# Mutating a minibinder against a Nocardioides ACT domain-containing protein

The starting design was an 82-residue minibinder that laid a helix against a helix and neighboring strand of its target, an ACT domain-containing protein from Nocardioides. All structures and binding effects described here were computed, not measured.

Target sequence: MTDQLPETLLITLSGKDRPGVTSTIFATLSRAGVEVVDIEQIVLRGRLILGVLVTAPRDWKKLSAAVVETAQALDMTVDVERGVGDNRSRAVAAPT

Starting binder sequence: SPRYYAEARYDAATRIATVRIFRIGETTPIDSFTVDIEPGLSVNMIGAFVFAALADFVRAELRMREPLSFDPDNPRFRFDIR

In silico complex, binder last:
Amino acid sequence: MTDQLPETLLITLSGKDRPGVTSTIFATLSRAGVEVVDIEQIVLRGRLILGVLVTAPRDWKKLSAAVVETAQALDMTVDVERGVGDNRSRAVAAPT
Amino acid sequence: SPRYYAEARYDAATRIATVRIFRIGETTPIDSFTVDIEPGLSVNMIGAFVFAALADFVRAELRMREPLSFDPDNPRFRFDIR
Repeated sequence: MTDQLPETLLITLSGKDRPGVTSTIFATLSRAGVEVVDIEQIVLRGRLILGVLVTAPRDWKKLSAAVVETAQALDMTVDVERGVGDNRSRAVAAPT
Repeated sequence: SPRYYAEARYDAATRIATVRIFRIGETTPIDSFTVDIEPGLSVNMIGAFVFAALADFVRAELRMREPLSFDPDNPRFRFDIR
């Protein structure tokens, strides 16, 4: 029997905000064929804190290395944590 | 309660998403921009790229929950902008 909870990667990125940071991270993610589960971003006085939760691909270590390389190129701190599940839902209206 | 929201419309023929930003309760957008989308992306990833472009544009608290789902002819989603 396979696990009943989906595996996910939590990517946490922080550092000085720069043009195109979020788009650059998502370009890296798109090459891995993942689904985005949740995204939260906060910018406080020029510092970006970005959390992205994605489905864990079969080759998640390759994705993790690519994300780290991308973050290093952006001069940002990154952490990639494999786990299961997602955040609790918050009331954010989907388009109707 | 969020004070703003954004809606995106994706044109699959051109692969251009148009993003419009509104104050809550108003029908006239206060700003807009476009995003070029690479070919071959899933609907989920198209929405993620639109979110990423919006995040880079507004530089504010944004959050998006639940897997993205779009009407492929007229994708829309809402999020808080602060």

At the center of the interface, binder A48, F49 and A52 gathered around target F26, while binder F51 rested on target I39. Polar contacts flanked this hydrophobic patch. At one end, binder N44 hydrogen-bonded to the backbone of target V36. At the other, binder D56 hydrogen-bonded to target T22 and S23, and binder R59 formed a salt bridge with target D17.

Trial 1. In models of the complex, the binder carrying N44→M and R78→V bound less favorably than the starting design. N44 had touched target E35 and bonded to the backbone of target V36, whereas R78, on a strand, had no stable contact. The variant could not be placed reliably. Methionine cannot replace the amide's hydrogen bond, a plausible cause, although the mutations were not separated.

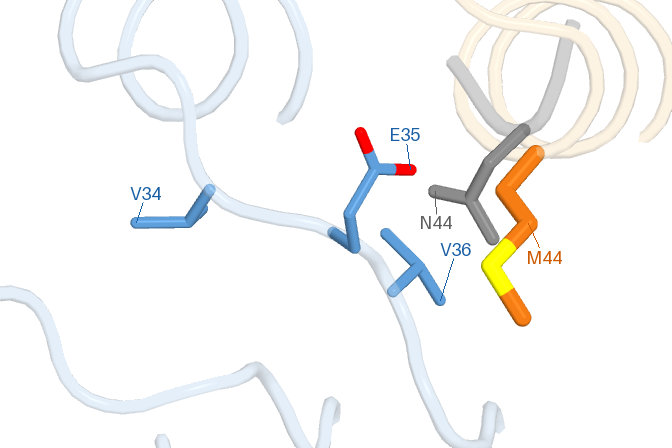
N44→M beside target V34, E35 and V36, with the old side chain in gray, the new one in orange and target residues in blue. Dashes in these pictures mark polar contacts in a single prediction; the description keeps to bonds found in a majority of the models.

Trial 2. Consider M45→E with A52→G. Relative to the starting design, predicted affinity was lowered. Both positions lay on the binding helix, M45 against target S30 and A52 against target T22 and F26. No dependable binding arrangement emerged. Glutamate brings charge to the edge of a hydrophobic patch, and glycine removes a packing methyl group and tends to loosen helices, so either could have contributed.

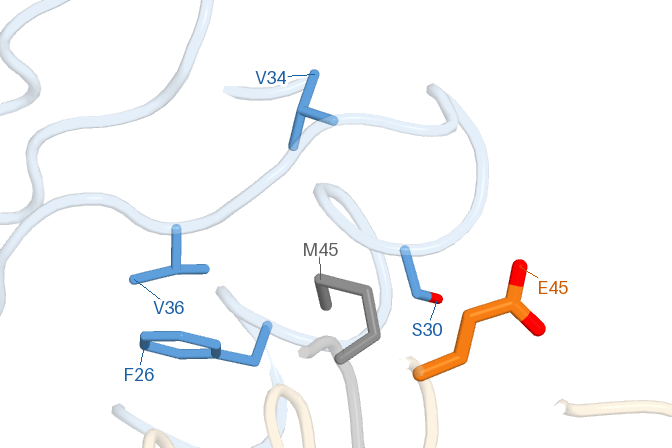
M45→E near target F26, S30, V34 and V36, with the variant laid onto the earlier pose.

Trial 3. The predicted consequence of A48→Q, R63→M and R76→Y was greatly weakened binding. A48 had nestled against target F26 and V36, while neither strand arginine had a lasting contact. The variant's position was uncertain, but a long polar glutamine probably fitted poorly in a nonpolar space sized for alanine.

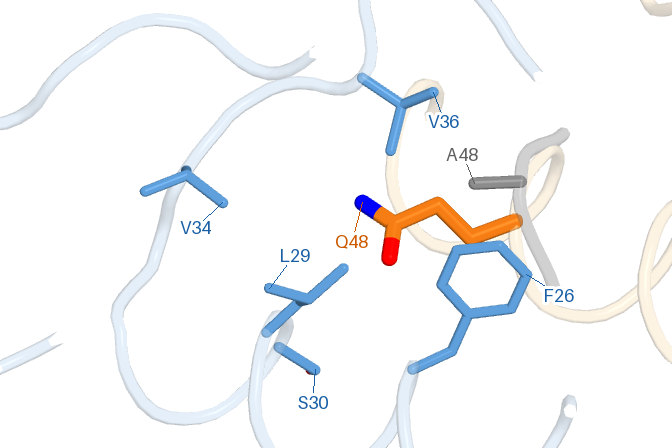
A48→Q among target F26, L29, S30, V34 and V36.

Trial 4. On its own, N44→K made the binder bind worse in the predictions. The contacts with target E35 and V36 gave way to an ill-defined complex. Lysine might have been expected to pair with the acidic E35, but this result, like that for methionine, suggested that the site preferred a short polar group able to meet the target backbone.

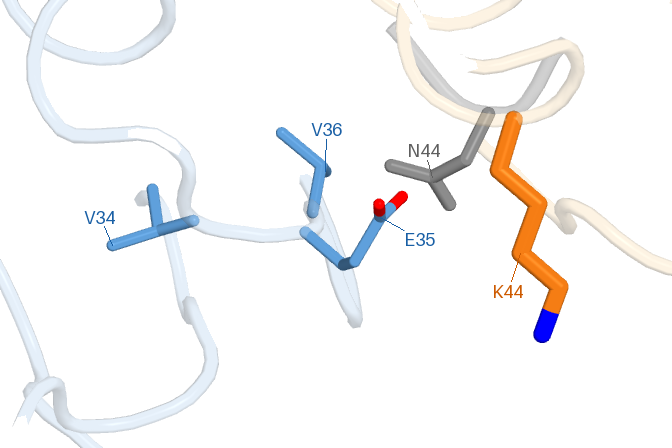
N44→K beside target V34, E35 and V36.

Trial 5. The L62→M variant was predicted to bind about as tightly as the starting design. The binder shifted, but neither hydrophobic side chain at this strand position touched the target consistently. The mutation was not kept.

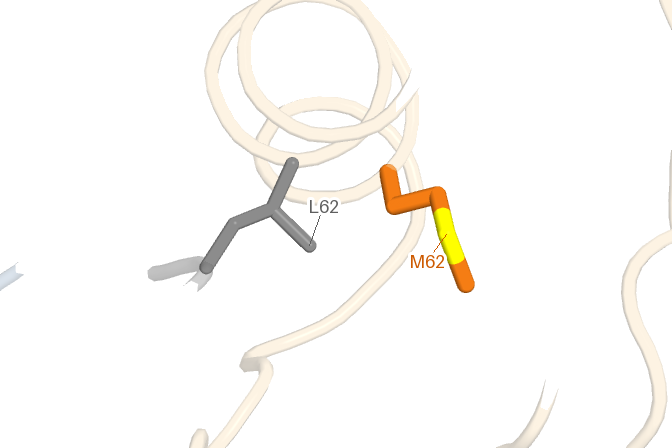
L62→M, with the old binder laid onto the new pose and no target residue close enough to draw.

Trial 6. In the calculations, the variant with A48→I and F51→M bound far less favorably than the starting design. These helix positions had packed against target F26 and V36, and target I39, respectively, and the variant found no convincing placement. Branched isoleucine may have crowded position 48, as suspected for glutamine, while methionine gave up the flat aromatic surface at 51.

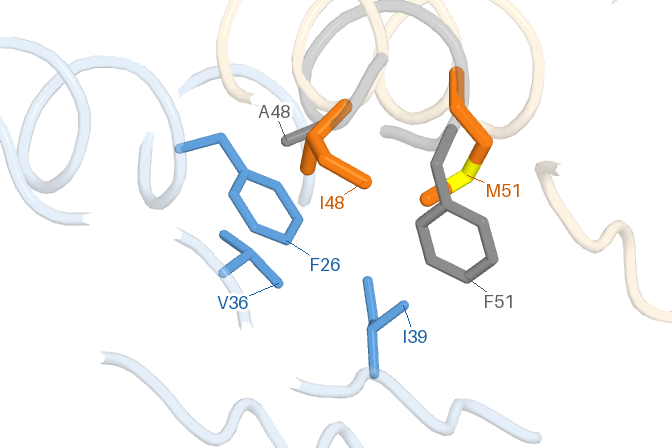
A48→I and F51→M with target F26, V36 and I39.

Trial 7. Consider D56→N with M64→D. Predicted affinity fell far below that of the starting design. D56 had touched target G20 and hydrogen-bonded to the backbone and side chains of target T22 and S23; M64, on a strand, had no regular partner. The new contacts could not be established. Aspartate suits the exposed amides at the start of a helix, so neutralizing it may have been costly, but so may the new charge at 64.

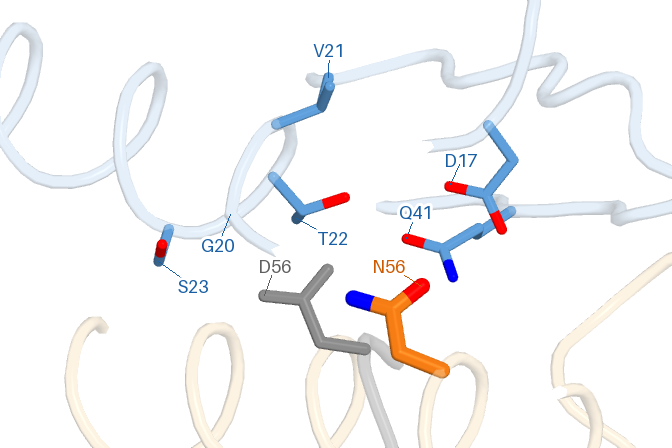
D56→N near target D17, G20, V21, T22, S23 and Q41.

Trial 8. The computed consequence of D56→S, R59→K and A60→F was roughly preserved binding. S56 lost the aspartate's contacts, while K59 retained the salt bridge to target D17 and packing against target V43. F60 gave a previously unengaged loop position a contact with target P19. As the binder shifted, its F51 reached target Q41 and its A52 reached target S23. These gains perhaps offset the lost hydrogen bonds, implying that D56 was not indispensable. The starting design remained the best design so far.

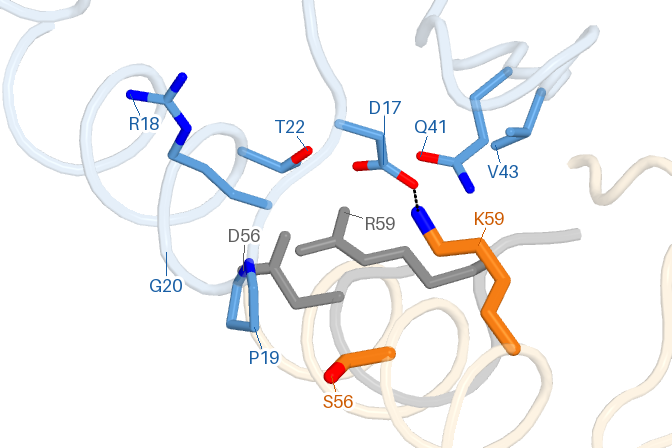
R59→K and D56→S near target D17, P19, G20, T22 and V43.

Trial 9. Together, G47→R and F79→Y made the binder bind better in the predictions. Neither helix position 47 nor strand position 79 engaged the target steadily, before or after, so the contacts did not explain the gain. Replacing glycine may have steadied the binding helix, but that was not tested alone. Both mutations were carried forward.

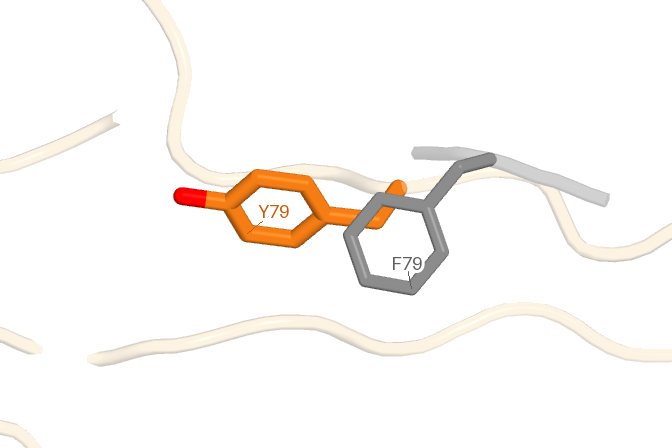
F79→Y, with the old binder laid onto the new pose and no target residue within drawing distance.

Trial 10. The variant with L68→R and S69→V was predicted to bind much less tightly than the best design so far. In this binder loop, L68 had grazed target I39, E40 and Q41, and S69 had hydrogen-bonded to target E40. The variant's placement was unresolved. Valine lacks the hydroxyl for such a bond, and exchanging leucine for arginine may have disturbed the loop.

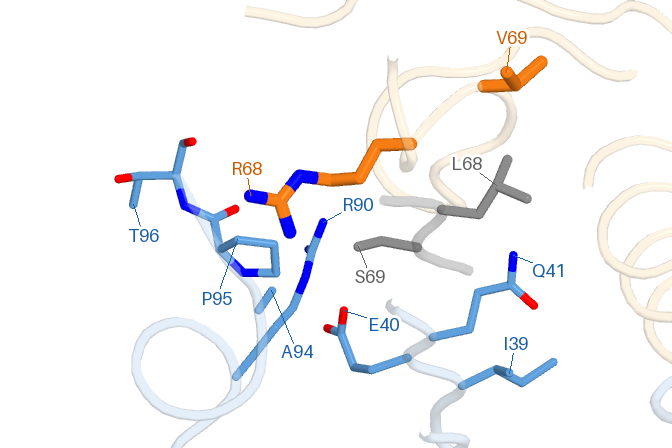
L68→R and S69→V near target I39, E40 and Q41, with the variant laid onto the earlier pose.

Trial 11. In the modelled complex, the N44→S variant bound more favorably than the best design so far, and replaced it. Serine kept the hydrogen bond to the backbone of target V36, packed against that residue, and hydrogen-bonded to target E35, which asparagine had only touched. Binder M45, F51 and A52 gained contacts with target F26, Q41 and S23, respectively, while binder A55 lost target T22 and binder D56 lost target G20 and V21. A short polar side chain again appeared to suit position 44.

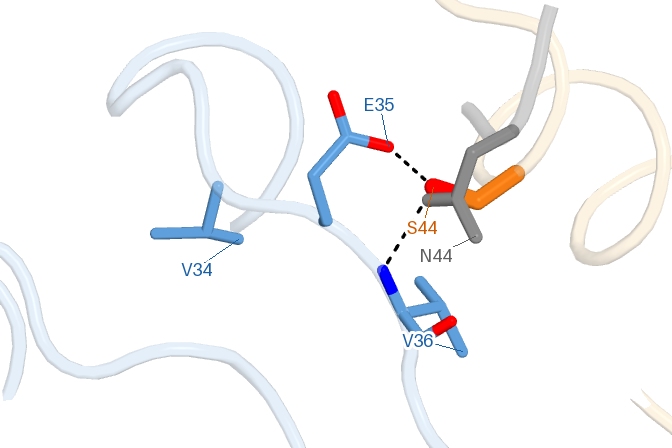
N44→S beside target V34, E35 and V36.

Trial 12. Consider P75→A. Relative to the best design so far, computed affinity was lowered. Neither residue at this loop position held a target contact, yet the binder moved: its F51 gained target T22, and its R59 exchanged packing on target V43 for target D17. These changes offered no clear explanation, though proline's rigidity may have helped indirectly.

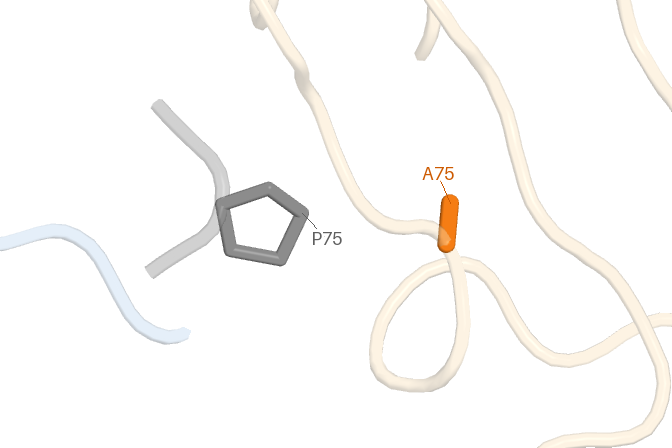
P75→A, with the old binder laid onto the new pose and no target residue near enough to show.

Trial 13. The predicted consequence of Y5→R, S44→N and F70→K was greatly strengthened binding, and all three were kept. Strand position 5 stayed out of contact. Restored N44 touched target E35 and V36 and kept the backbone hydrogen bond. F70, in a loop, had covered target V36 through I39, whereas K70 made no stable contact. The binder shifted, losing contacts from its S42, M45 and R59 to target E35, F26 and V43, respectively. Binder F51 now reached target F26, the backbone of binder A60 bonded to target Q41, and binder E61 approached the like-charged target E40. Removing the phenyl ring may have freed the target strand to pair with the binder strand at 62–64, but no single mutation could be credited.

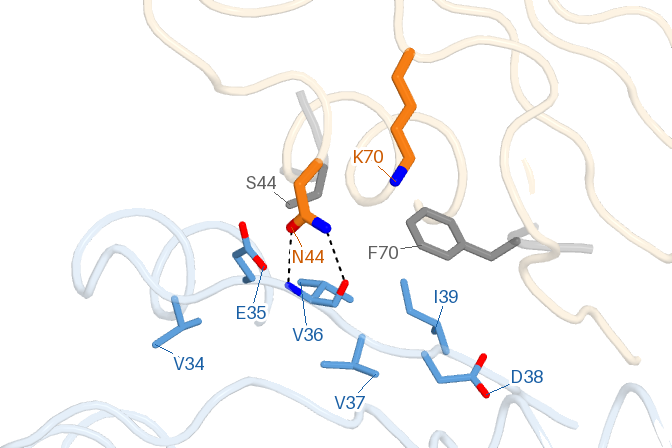
S44→N and F70→K along target V34 through I39.

Trial 14. Introducing A55→E and L62→K made the binder bind far worse in the predictions. A55, on the helix, had lightly touched target Q41, while L62 had packed against that residue and shared a backbone hydrogen bond with it. No trustworthy arrangement was found for the variant. Lysine can still form backbone bonds, so the likelier difficulty was placing charged side chains where helix and strand met the target.

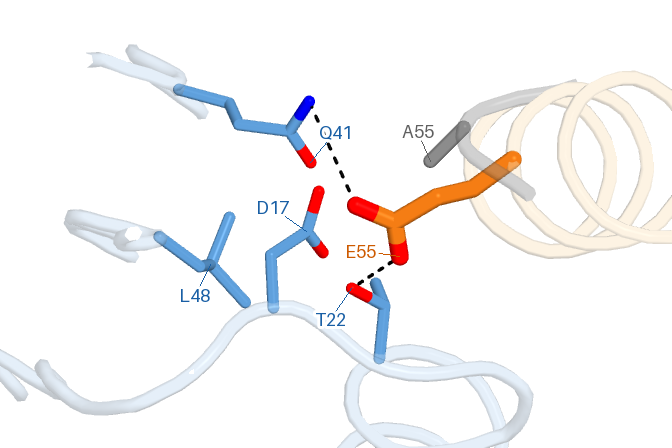
A55→E near target D17, T22, Q41 and L48.

Trial 15. The variant with E61→Q, L62→A and M64→W was predicted to bind much less tightly than the best design so far. E61 had rested on target I42 near target E40, L62 on target Q41, and M64 on target D38 and I39, with a backbone bond to the latter. The variant could not be positioned with confidence. Any relief of charge repulsion at 61 was apparently outweighed, perhaps by lost packing at 62 or excess bulk at 64.

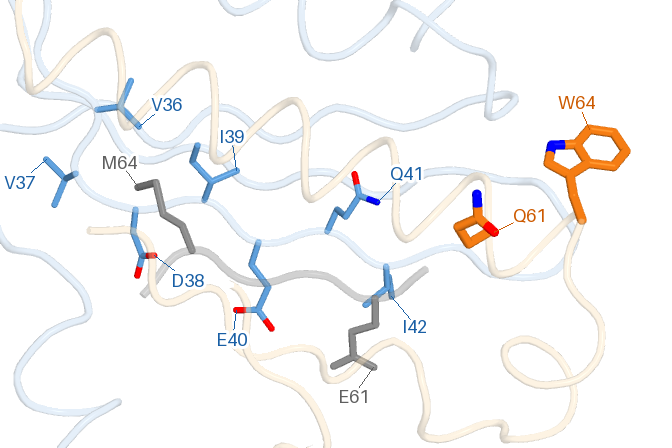
M64→W and E61→Q along target V36 through I42, with the variant laid onto the earlier pose.

Trial 16. In the modelled complex, the variant with F49→M and F51→L bound far less favorably than the best design so far. F49 had spanned target S23, F26, A27 and S30, but M49 retained only F26. L51 kept target I39 and lost target F26. Binder N44 and M45 also let go of target V36, while binder A55 gained target T22 and binder D56 gained target G20 and V21. One or both aromatic rings therefore seemed important for seating the helix.

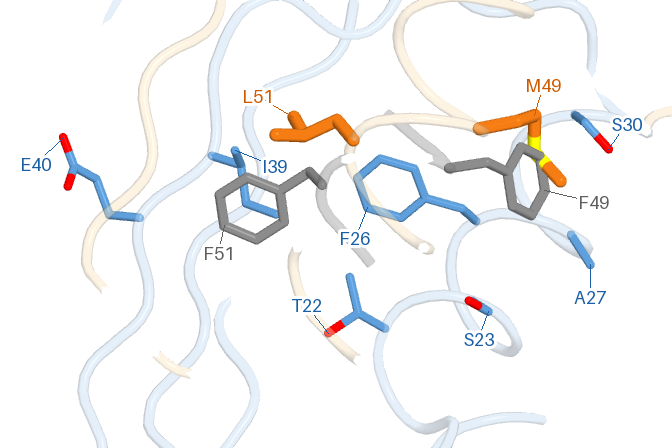
F49→M and F51→L with target S23, F26, A27, S30 and I39.

The best design overall came from trial 13 and was predicted to bind far better than the start. It carried Y5→R, G47→R, F70→K and F79→Y, with asparagine restored at 44. None of these new side chains contacted the target steadily, suggesting that the benefit arose through the binder's shape and placement.

Final binder sequence: SPRYRAEARYDAATRIATVRIFRIGETTPIDSFTVDIEPGLSVNMIRAFVFAALADFVRAELRMREPLSKDPDNPRFRYDIR

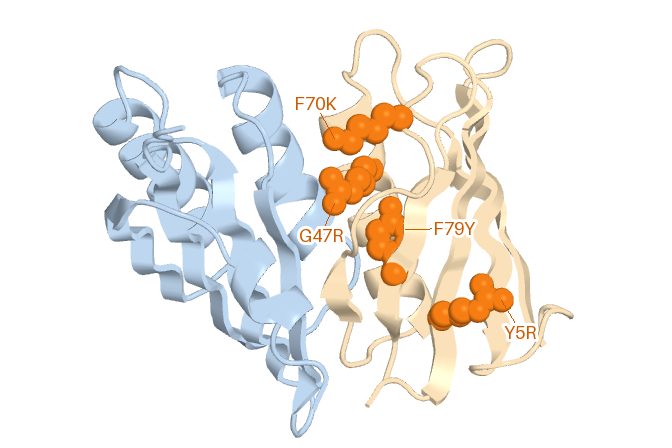
The final complex, with the target in pale blue, the binder in pale orange and side chains that differ from the start as orange spheres.

The predictions favored a binder helix that surrounded target F26 with small residues at 48 and 52 and aromatic rings at 49 and 51, supported by M45. They favored a short polar residue at binder position 44, asparagine or serine, to bond to the backbone of target V36, and a positive charge at 59 facing target D17. Binder D56 finished against target P19 and G20, although it had earlier been replaceable alongside other mutations. The best model also paired the backbones of binder L62 and M64 with target Q41 and I39, with medium-sized hydrophobic side chains at both binder positions and R63 between them forming salt bridges to target D38 and E40. The changes to avoid, mostly inferred from combined mutations, were long side chains at 44, bulk at 48 or 64, loss of the aromatic pair, and new charges at packing positions such as 45, 55 and 62.